Biochemist: Which surface of the target does this antibody Fv cover? The target is a metal-dependent hydrolase from the Patescibacteria group.

Its sequence is: MLAATHAVVGAMIAASVSRPELGYMAAVVSHPVLDFFPHWDLHTRYSQRTKMAILSTSLTDAAIGMGIGWWLFGSQVETTTLFITMFLAQIFDWFEAPFHLFDWHFAPFINIKRLQSWWHTKLGLPWGLVPQMAIFALAIYFAQVN

The starting design is: VH: QVQLQESGPGLVKPSETLSLTCTVSGFSVGYGKLHWVRQAPGKGLEWLGVITKLGVAHYNTPFTSRLTISVDTSKNQFSLKLSSVTAADTAVYYCARSQYHALAHWGQGTLVTVSS VL: EIVLTQSPDFQSVTPKEKVTITCRASQSVDYRLHWYQQKPDQSPKLLIKHASTLESGIPSRFSGSGSGTDFTLTINSLEAEDAATYYCQQSYNLPWTFGQGTKLEIK

Co-folded model of the target and the binder:
Amino acid sequence: MLAATHAVVGAMIAASVSRPELGYMAAVVSHPVLDFFPHWDLHTRYSQRTKMAILSTSLTDAAIGMGIGWWLFGSQVETTTLFITMFLAQIFDWFEAPFHLFDWHFAPFINIKRLQSWWHTKLGLPWGLVPQMAIFALAIYFAQVN
Amino acid sequence: QVQLQESGPGLVKPSETLSLTCTVSGFSVGYGKLHWVRQAPGKGLEWLGVITKLGVAHYNTPFTSRLTISVDTSKNQFSLKLSSVTAADTAVYYCARSQYHALAHWGQGTLVTVSS
Amino acid sequence: EIVLTQSPDFQSVTPKEKVTITCRASQSVDYRLHWYQQKPDQSPKLLIKHASTLESGIPSRFSGSGSGTDFTLTINSLEAEDAATYYCQQSYNLPWTFGQGTKLEIK
């Protein structure tokens, strides 16, 4: 899923738990669980894109997700806890980045890339955005009632 | 520095609408959740309702038919309207801001008396 | 609706003694229980958030404990300025609710 979607799920997890460390563990686990479902993300057609395009879109995606999570839950969750949890929800994307941007095809980066490739399920547009739109709608609803 | 200040008439006649405004400084009224709490003289605290930054309000059960909470982001204010008031609605009314699910910031309170 | 019942309703205490106030919830509120102090003619002031976390600027003689349905506010070595009414409040479910209050006076 988009890094933005992972960040928003991380923010919901942070807002749901009473103890931050449980949220941290749940956020890391949430990444492969979400990526198992059919979805579209910015990793589609990576081999057809320049490294500058990969960098700029990936950073924008991650930043938008963290901004949305903070906008929705920033008053409900202590700032440090919120950003750590959102970052941990994106953690496998951050570990994958050197593989694509710096051609770091050695351990641990090749191991992370292989692991992420194993659990990803991809779906083309427009249907690949449906589960992610549902997640954003749930997050907006949860922020209003929580 | 977050500050909240209640304002409005101190006397309201029975059956009329009680209307209060909370002016907020030190943050935008659209940032965070904003609450109304009241306290009848010599009694405990009673939570009335909350409004979110998206304008979604939640009311305590006895007040769902009479209470309206609204926000005016251009004036950095949020307001309370309580219709069909009686003497039982005589209380000090507080506005408050929640942070991390706790009511961390409170206004000074304003007494509203319902009397003929 | 979650009902919070405080005990005692009133307590008169000698300075420097330990004071314990309890709050019992009608159902579990996990750790989403908060304590407030209200002095006469003043607004409530947050003391303890999330059952046990002391709010910034609150003296360390105040502490909180508990989870689920049973919660305790403790004042170690009571000071004269601690004479006030104390309220518990849950934020687990809407509507938010307060306990009935515990009035604390100095002998």
């Amino acid at each position: 899923m988009l890094a933005a979607t992972h960040a928003v799920v991380g923010a919901m997890i942070a807002a749901s738990v009473s103890r931050p460390e449980l949220g941290y563990m749940a956020a890391v686990v949430s990444h492969p669980v979400l990526d198992f479902f059919p979805h579209w993300d910015l990793h589609t057609r990576y081999s057809q894109r320049t490294k500058m395009a990969i960098l700029s879109t990936s950073l924008t995606d991650a930043a938008i997700g963290m901004g949305i999570g903070w906008w929705l839950f920033g008053s409900q969750v202590e700032t440090t806890t919120l950003f750590i949890t959102m970052f941990l929800a994106q953690i496998f994307d951050w570990f994958e980045a050197p593989f694509h941007l710096f051609d770091w095809h050695f351990a641990p980066f090749i191991n992370i890339k292989r692991l992420q490739s194993w659990w990803h399920t991809k779906l083309g547009l427009p249907w690949g955005l449906v589960p992610q739109m549902a997640i954003f709608a749930l997050a907006i609803y949860f922020a209003q009632v929580n | 520095q977050v500050q909240l200040q209640e304002s409005g008439p101190g006397l309201v006649k029975p059956s009329e609408t009680l209307s209060l405004t909370c002016t907020v400084s030190g943050f935008s009224v659209g940032y965070g959740k904003l609450h109304w709490v009241r306290q009848a003289p010599g009694k405990g605290l009673e939570w009335l309702g909350v409004i979110t930054k998206l304008g979604v309000a939640h009311y305590n059960t006895p007040f769902t038919s009479r209470l309206t909470i609204s926000v005016d982001t251009s004036k950095n204010q949020f307001s309370l309207k309580l219709s069909s008031v009686t003497a039982a609605d005589t209380a000090v009314y507080y506005c408050a801001r929640s942070q991390y699910h706790a009511l961390a910031h409170w206004g000074q309170g304003t007494l509203v008396t319902v009397s003929s | 609706e979650i009902v919070l019942t405080q005990s005692p309703d009133f307590q008169s205490v000698t300075p420097k003694e330990k004071v314990t106030i309890t709050c019992r919830a009608s159902q579990s509120v996990d750790y989403r229980l908060h304590w407030y102090q209200q002095k006469p003619d003043q607004s409530p002031k947050l003391l303890i958030k999330h059952a046990s976390t002391l709010e910034s600027g609150i003296p360390s003689r105040f502490s909180g404990s508990g989870s689920g349905t049973d919660f305790t506010l403790t004042i170690n070595s009571l000071e004269a300025e601690d004479a006030a009414t104390y309220y518990c409040q849950q934020s687990y479910n809407l509507p938010w609710t307060f306990g009935q209050g515990t009035k604390l006076e100095i002998k």

Structural biologist: Mainly the ends of two helices, one running into a loop and the other into the C-terminus. Every structure and outcome here is a computed view of the interface, not a laboratory measurement. HC and LC mark the antibody's heavy and light chains, each numbered sequentially; unmarked residues are the target's.

Biochemist: Each trial starts from the best design so far, the reference. What is the binding consequence of HC p.Lys33Gly, p.Val56Thr and p.Ser98Leu?

Structural biologist: Greatly reduced predicted binding. In the reference, HC Lys33 hydrogen-bonds to the backbone of Ala143, Gln144 and Asn146, HC Val56 rests against Gln144, and HC Ser98 has no steady contact. The variant cannot be placed reliably. Lysine suits the exposed carbonyls at a helix end, so its loss is a plausible cause, though not an isolated one.

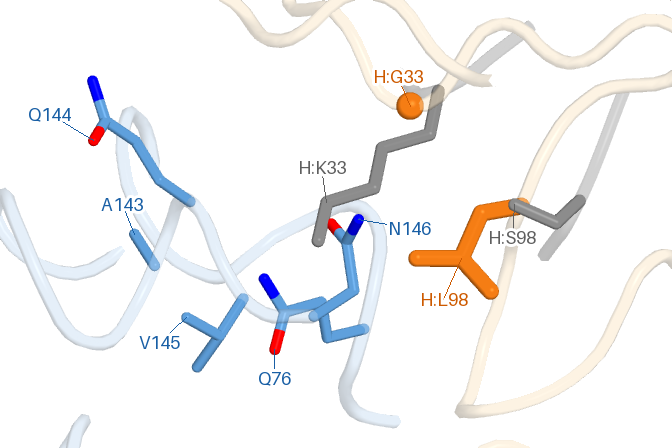
HC p.Lys33Gly and p.Ser98Leu near Gln76 and Ala143 to Asn146, with old side chains gray, new ones orange and target residues blue. Here and below, any dashes link polar atoms that lie close in one sampled model; the text goes by what most predictions agree on, which may be fewer bonds.

Biochemist: True or false: HC p.Lys33Gln with LC p.Arg32His and p.Leu94Phe would favor binding.

Structural biologist: False; they are predicted to disfavor it strongly. No dependable pose emerges. Glutamine lacks the charge of HC Lys33, and histidine lacks the reach of LC Arg32, which hydrogen-bonds to Asn146 and the Ala15 backbone. LC Leu94 only grazes Val145, but any of the edits could contribute.

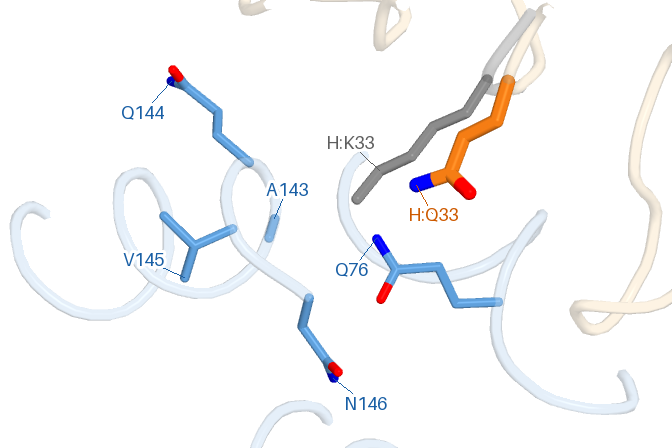
HC p.Lys33Gln near Gln76 and Ala143 to Asn146.

Biochemist: Assume LC p.Leu94Tyr is introduced. Is binding predicted to drop?

Structural biologist: No, it's predicted to rise, and this becomes the reference. Where leucine just brushes Val145, tyrosine in this CDR3 position packs against it. The larger ring probably closes a gap to that hydrophobic side chain.

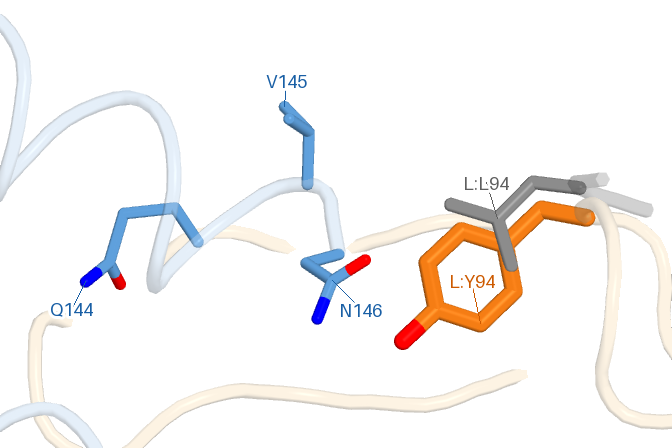
LC p.Leu94Tyr beside Gln144, Val145 and Asn146.

Biochemist: Summarise the consequence of HC p.Tyr100Pro and p.His101Asn with LC p.Asp30Ser.

Structural biologist: Much weaker modelled binding. HC Tyr100, in CDR3, lies along Ser75 to Glu78 and shares a backbone-to-backbone hydrogen bond with Ser75. HC His101 contacts Gln76 and Asn146, while LC Asp30 hydrogen-bonds to Ser18. The variant has no convincing placement. I suspect proline, which lacks both an aromatic ring and a backbone NH, but it isn't tested alone.

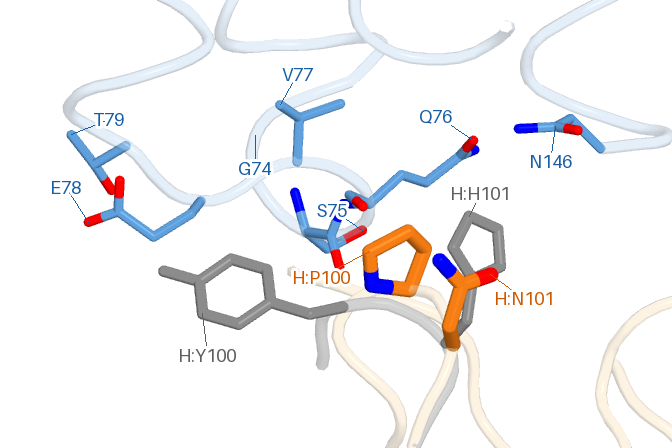
HC p.Tyr100Pro and p.His101Asn, overlaid on the reference pose, near Gly74 to Thr79 and Asn146.

Biochemist: True or false: HC p.Tyr31Phe, p.Thr52Val and p.His58Phe would favor binding.

Structural biologist: True, by prediction, and all three carry forward. HC Tyr31 in CDR1 hardly reaches Ser75, whereas phenylalanine nestles against Trp70, Trp71, Gly74 and Ser75. In CDR2, HC Val52 and HC Phe58 pack against Gln144 without their predecessors' hydrogen bonds, and the histidine's contact with Val145 goes.

Elsewhere, HC Lys53 gains contact with Leu72 and a hydrogen bond from its backbone to Gln144, and LC Arg32 picks up one to Asn146. HC Leu54 eases off Gln144, and LC Asp30 releases Ser18. Less polar side chains may settle better here, though no single edit earns the credit.

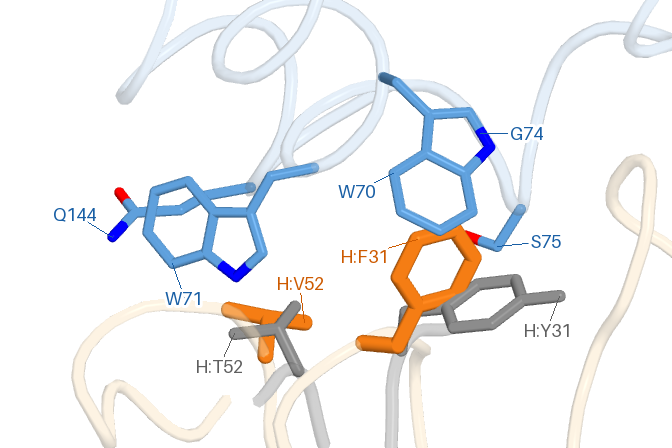
HC p.Tyr31Phe and p.Thr52Val with Trp70, Trp71, Gly74, Ser75 and Gln144.

Biochemist: With HC p.Ser98Thr, is binding predicted to drop?

Structural biologist: No, it's predicted to stay about level, so the reference stands. Serine has no steady contact and threonine merely skims Ser75, so the extra methyl apparently adds little. HC Phe58 also loses its packing against Gln144.

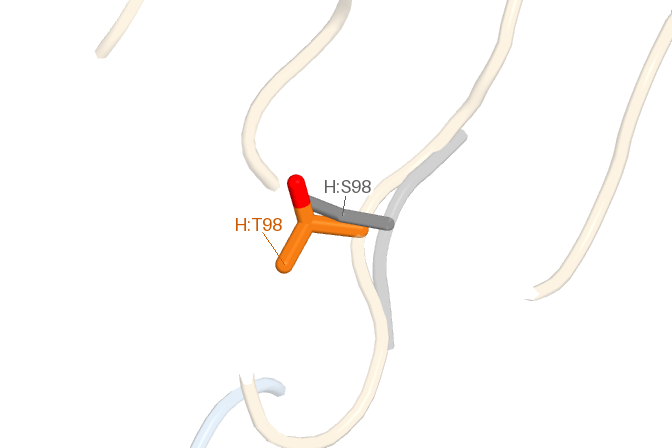
HC p.Ser98Thr, with no target residue close enough to draw.

Biochemist: What follows from HC p.Lys33Asn and p.His101Leu with LC p.Tyr94Ile?

Structural biologist: Sharply reduced predicted binding. The pose becomes uncertain, with three supports replaced together: HC Lys33 at the helix end, HC His101 against Gln76 and Asn146, and LC Tyr94, which in this reference both covers Val145 and hydrogen-bonds to the Gln144 backbone. Their shares can't be separated.

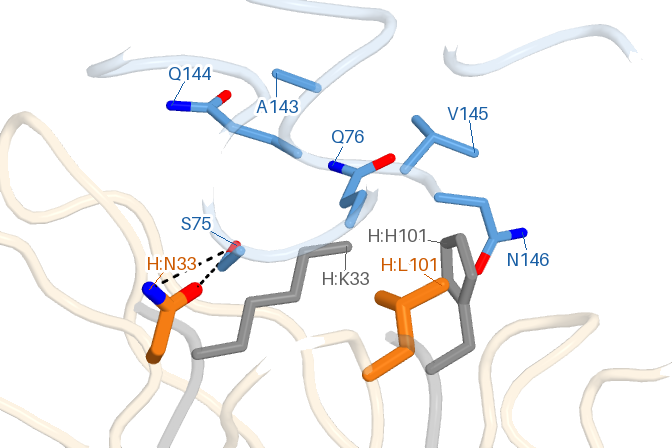
HC p.Lys33Asn and p.His101Leu near Ser75, Gln76 and Ala143 to Asn146.

Biochemist: True or false: LC p.Tyr94Leu alone would favor binding.

Structural biologist: False; computed binding is far worse. Leucine offers neither the ring for Val145 nor a hydroxyl for the Gln144 backbone, and no trustworthy pose remains. The starting design does dock with leucine, but there HC His58 bonds to that backbone. Tyrosine may matter more once the histidine is gone.

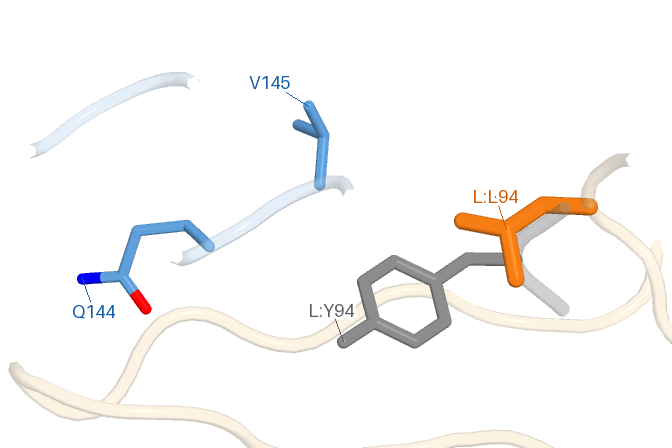
LC p.Tyr94Leu beside Gln144 and Val145.

Biochemist: Suppose HC p.Gly30Asp is introduced. Does predicted binding drop?

Structural biologist: No, it's expected to hold roughly steady, and the edit isn't kept. Glycine grazes Trp71; aspartate hydrogen-bonds to it, but through its own backbone, so the carboxylate seems to add little. HC Leu54 also settles against Ile140. Extra contacts needn't bring a gain.

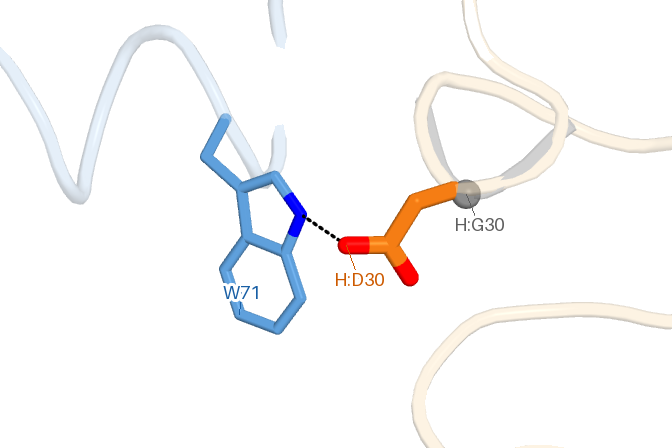
HC p.Gly30Asp beside Trp71.

Biochemist: Summarise the effect of HC p.Gln99Asp.

Structural biologist: Essentially unaltered predicted binding, so the reference stays. Both residues only brush Ser75, which suggests a peripheral position. HC Leu54 again gains contact with Ile140, without evident benefit.

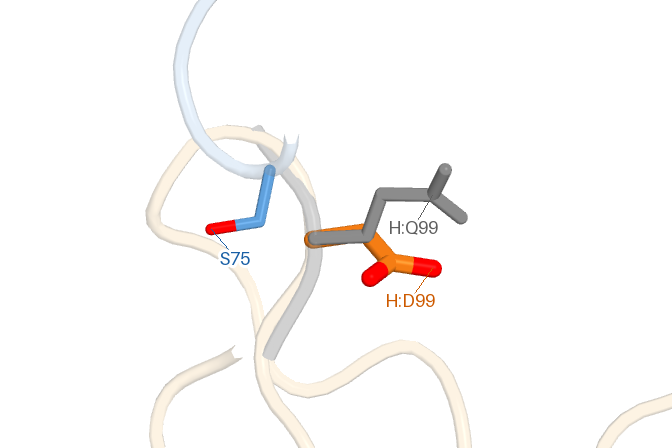
HC p.Gln99Asp beside Ser75.

Biochemist: True or false: HC p.Phe31Tyr and p.Tyr100Pro with LC p.Tyr94Leu would favor binding.

Structural biologist: False; predicted binding falls steeply. The variant docks with little confidence. It adds a hydroxyl near Trp70 and Trp71 and removes the rings lying along Ser75 to Glu78 and over Val145. The LC edit is very damaging alone, so this says little about the other two.

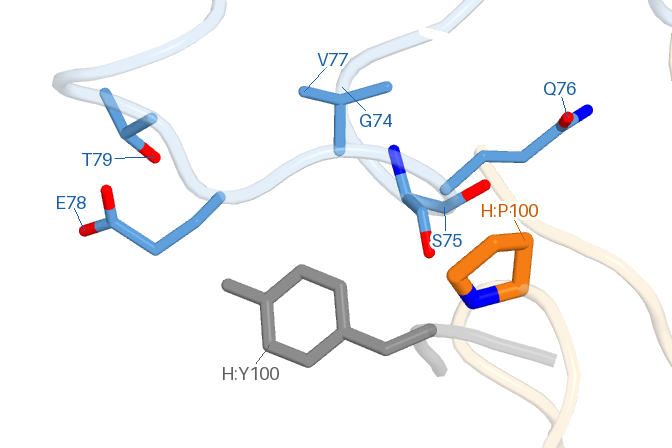
HC p.Tyr100Pro, overlaid on the reference pose, along Gly74 to Thr79.

Biochemist: Assume HC p.Phe31Tyr and p.Leu54Arg with LC p.Tyr94Gly. Is binding predicted to drop?

Structural biologist: Yes, it's predicted to drop a long way. Glycine removes the side chain serving Gln144 and Val145, which may be enough. The HC edits add a hydroxyl by the tryptophans and a charge where leucine lightly touches Trp71, Ile140 and Gln144, but without a reliable pose their effects are unclear.

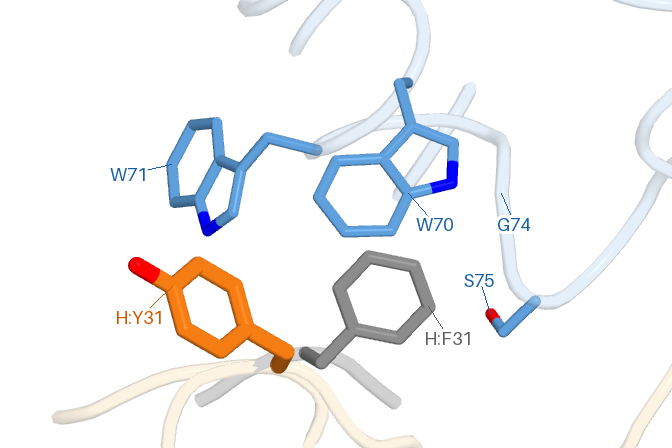
HC p.Phe31Tyr, overlaid on the reference pose, near Trp70, Trp71, Gly74 and Ser75.

Biochemist: What is the consequence of HC p.Gly32Tyr, p.Ser98Thr and p.Ala104Asp?

Structural biologist: Enhanced predicted binding, making this the reference. HC Tyr32 leans on Ser75, which glycine scarcely reaches. The HC Phe31 backbone gains a hydrogen bond to Ser75, HC Lys33 packs against Gln144, and HC Leu54 against Ile140. HC positions 98 and 104 have no steady contact before or after, and the threonine alone is neutral in the earlier trial. Tyrosine is the likeliest contributor, though aspartate could act through loop shape.

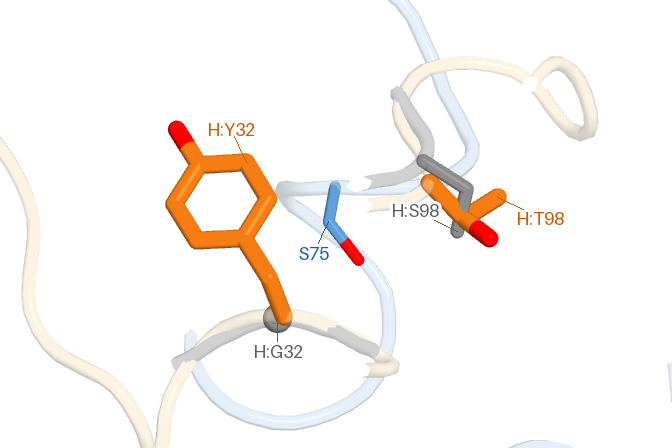
HC p.Gly32Tyr and p.Ser98Thr with Ser75.

Biochemist: True or false: HC p.Phe31Leu, p.Leu54Ile and p.Phe58His would favor binding.

Structural biologist: False; they are expected to disfavor it heavily. No well-defined pose survives. Leucine may fit the tryptophan patch less well than a flat ring, and isoleucine changes the shape facing Ile140. HC Phe58 by now only skims Gln144 and Val145. The individual effects are unresolved.

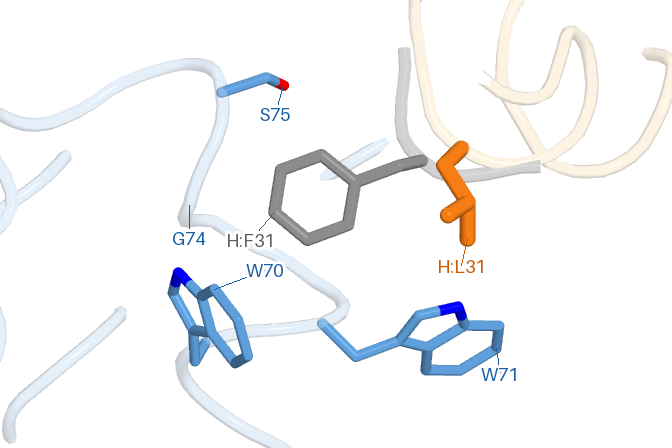
HC p.Phe31Leu near Trp70, Trp71, Gly74 and Ser75.

Biochemist: Which design is best overall?

Structural biologist: The one carrying LC p.Leu94Tyr and HC p.Tyr31Phe, p.Gly32Tyr, p.Thr52Val, p.His58Phe, p.Ser98Thr and p.Ala104Asp. Its predicted binding is far better than the starting design's, and its interface is modelled confidently.

Its sequence is: VH: QVQLQESGPGLVKPSETLSLTCTVSGFSVGFYKLHWVRQAPGKGLEWLGVIVKLGVAFYNTPFTSRLTISVDTSKNQFSLKLSSVTAADTAVYYCARTQYHALDHWGQGTLVTVSS VL: EIVLTQSPDFQSVTPKEKVTITCRASQSVDYRLHWYQQKPDQSPKLLIKHASTLESGIPSRFSGSGSGTDFTLTINSLEAEDAATYYCQQSYNYPWTFGQGTKLEIK

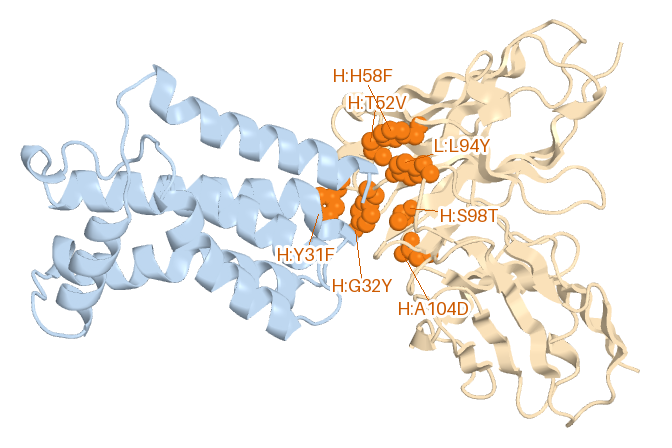
The whole final complex, with the target pale blue, the binder pale orange and side chains that differ from the start as orange spheres.

Biochemist: So what does this target want from a binder?

Structural biologist: At the target's C-terminal helix end, the predictions favor tyrosine at LC 94, covering Val145 and bonding to the Gln144 backbone; single edits support that choice directly. They also favor lysine at HC 33 for the exposed backbone, with nonpolar HC Val52, HC Leu54 and HC Val56 against Gln144 and Ile140, and LC Arg32 bonding to Asn146.

At the other helix and its loop, they favor rings: HC Phe31 by the tryptophans, HC Tyr32 on Ser75, HC Tyr100 along Ser75 to Glu78, and HC His101 bridging Gln76 and Asn146. HC Lys53 holds the Trp71 backbone. These preferences rest on contacts and grouped edits, so they are less certain.

The predictions are indifferent to the single edits at HC 30, 98 and 99. They argue against a small or aliphatic residue at LC 94 and, more tentatively, against a shorter, uncharged residue at HC 33, proline at HC 100, or replacing HC Phe31.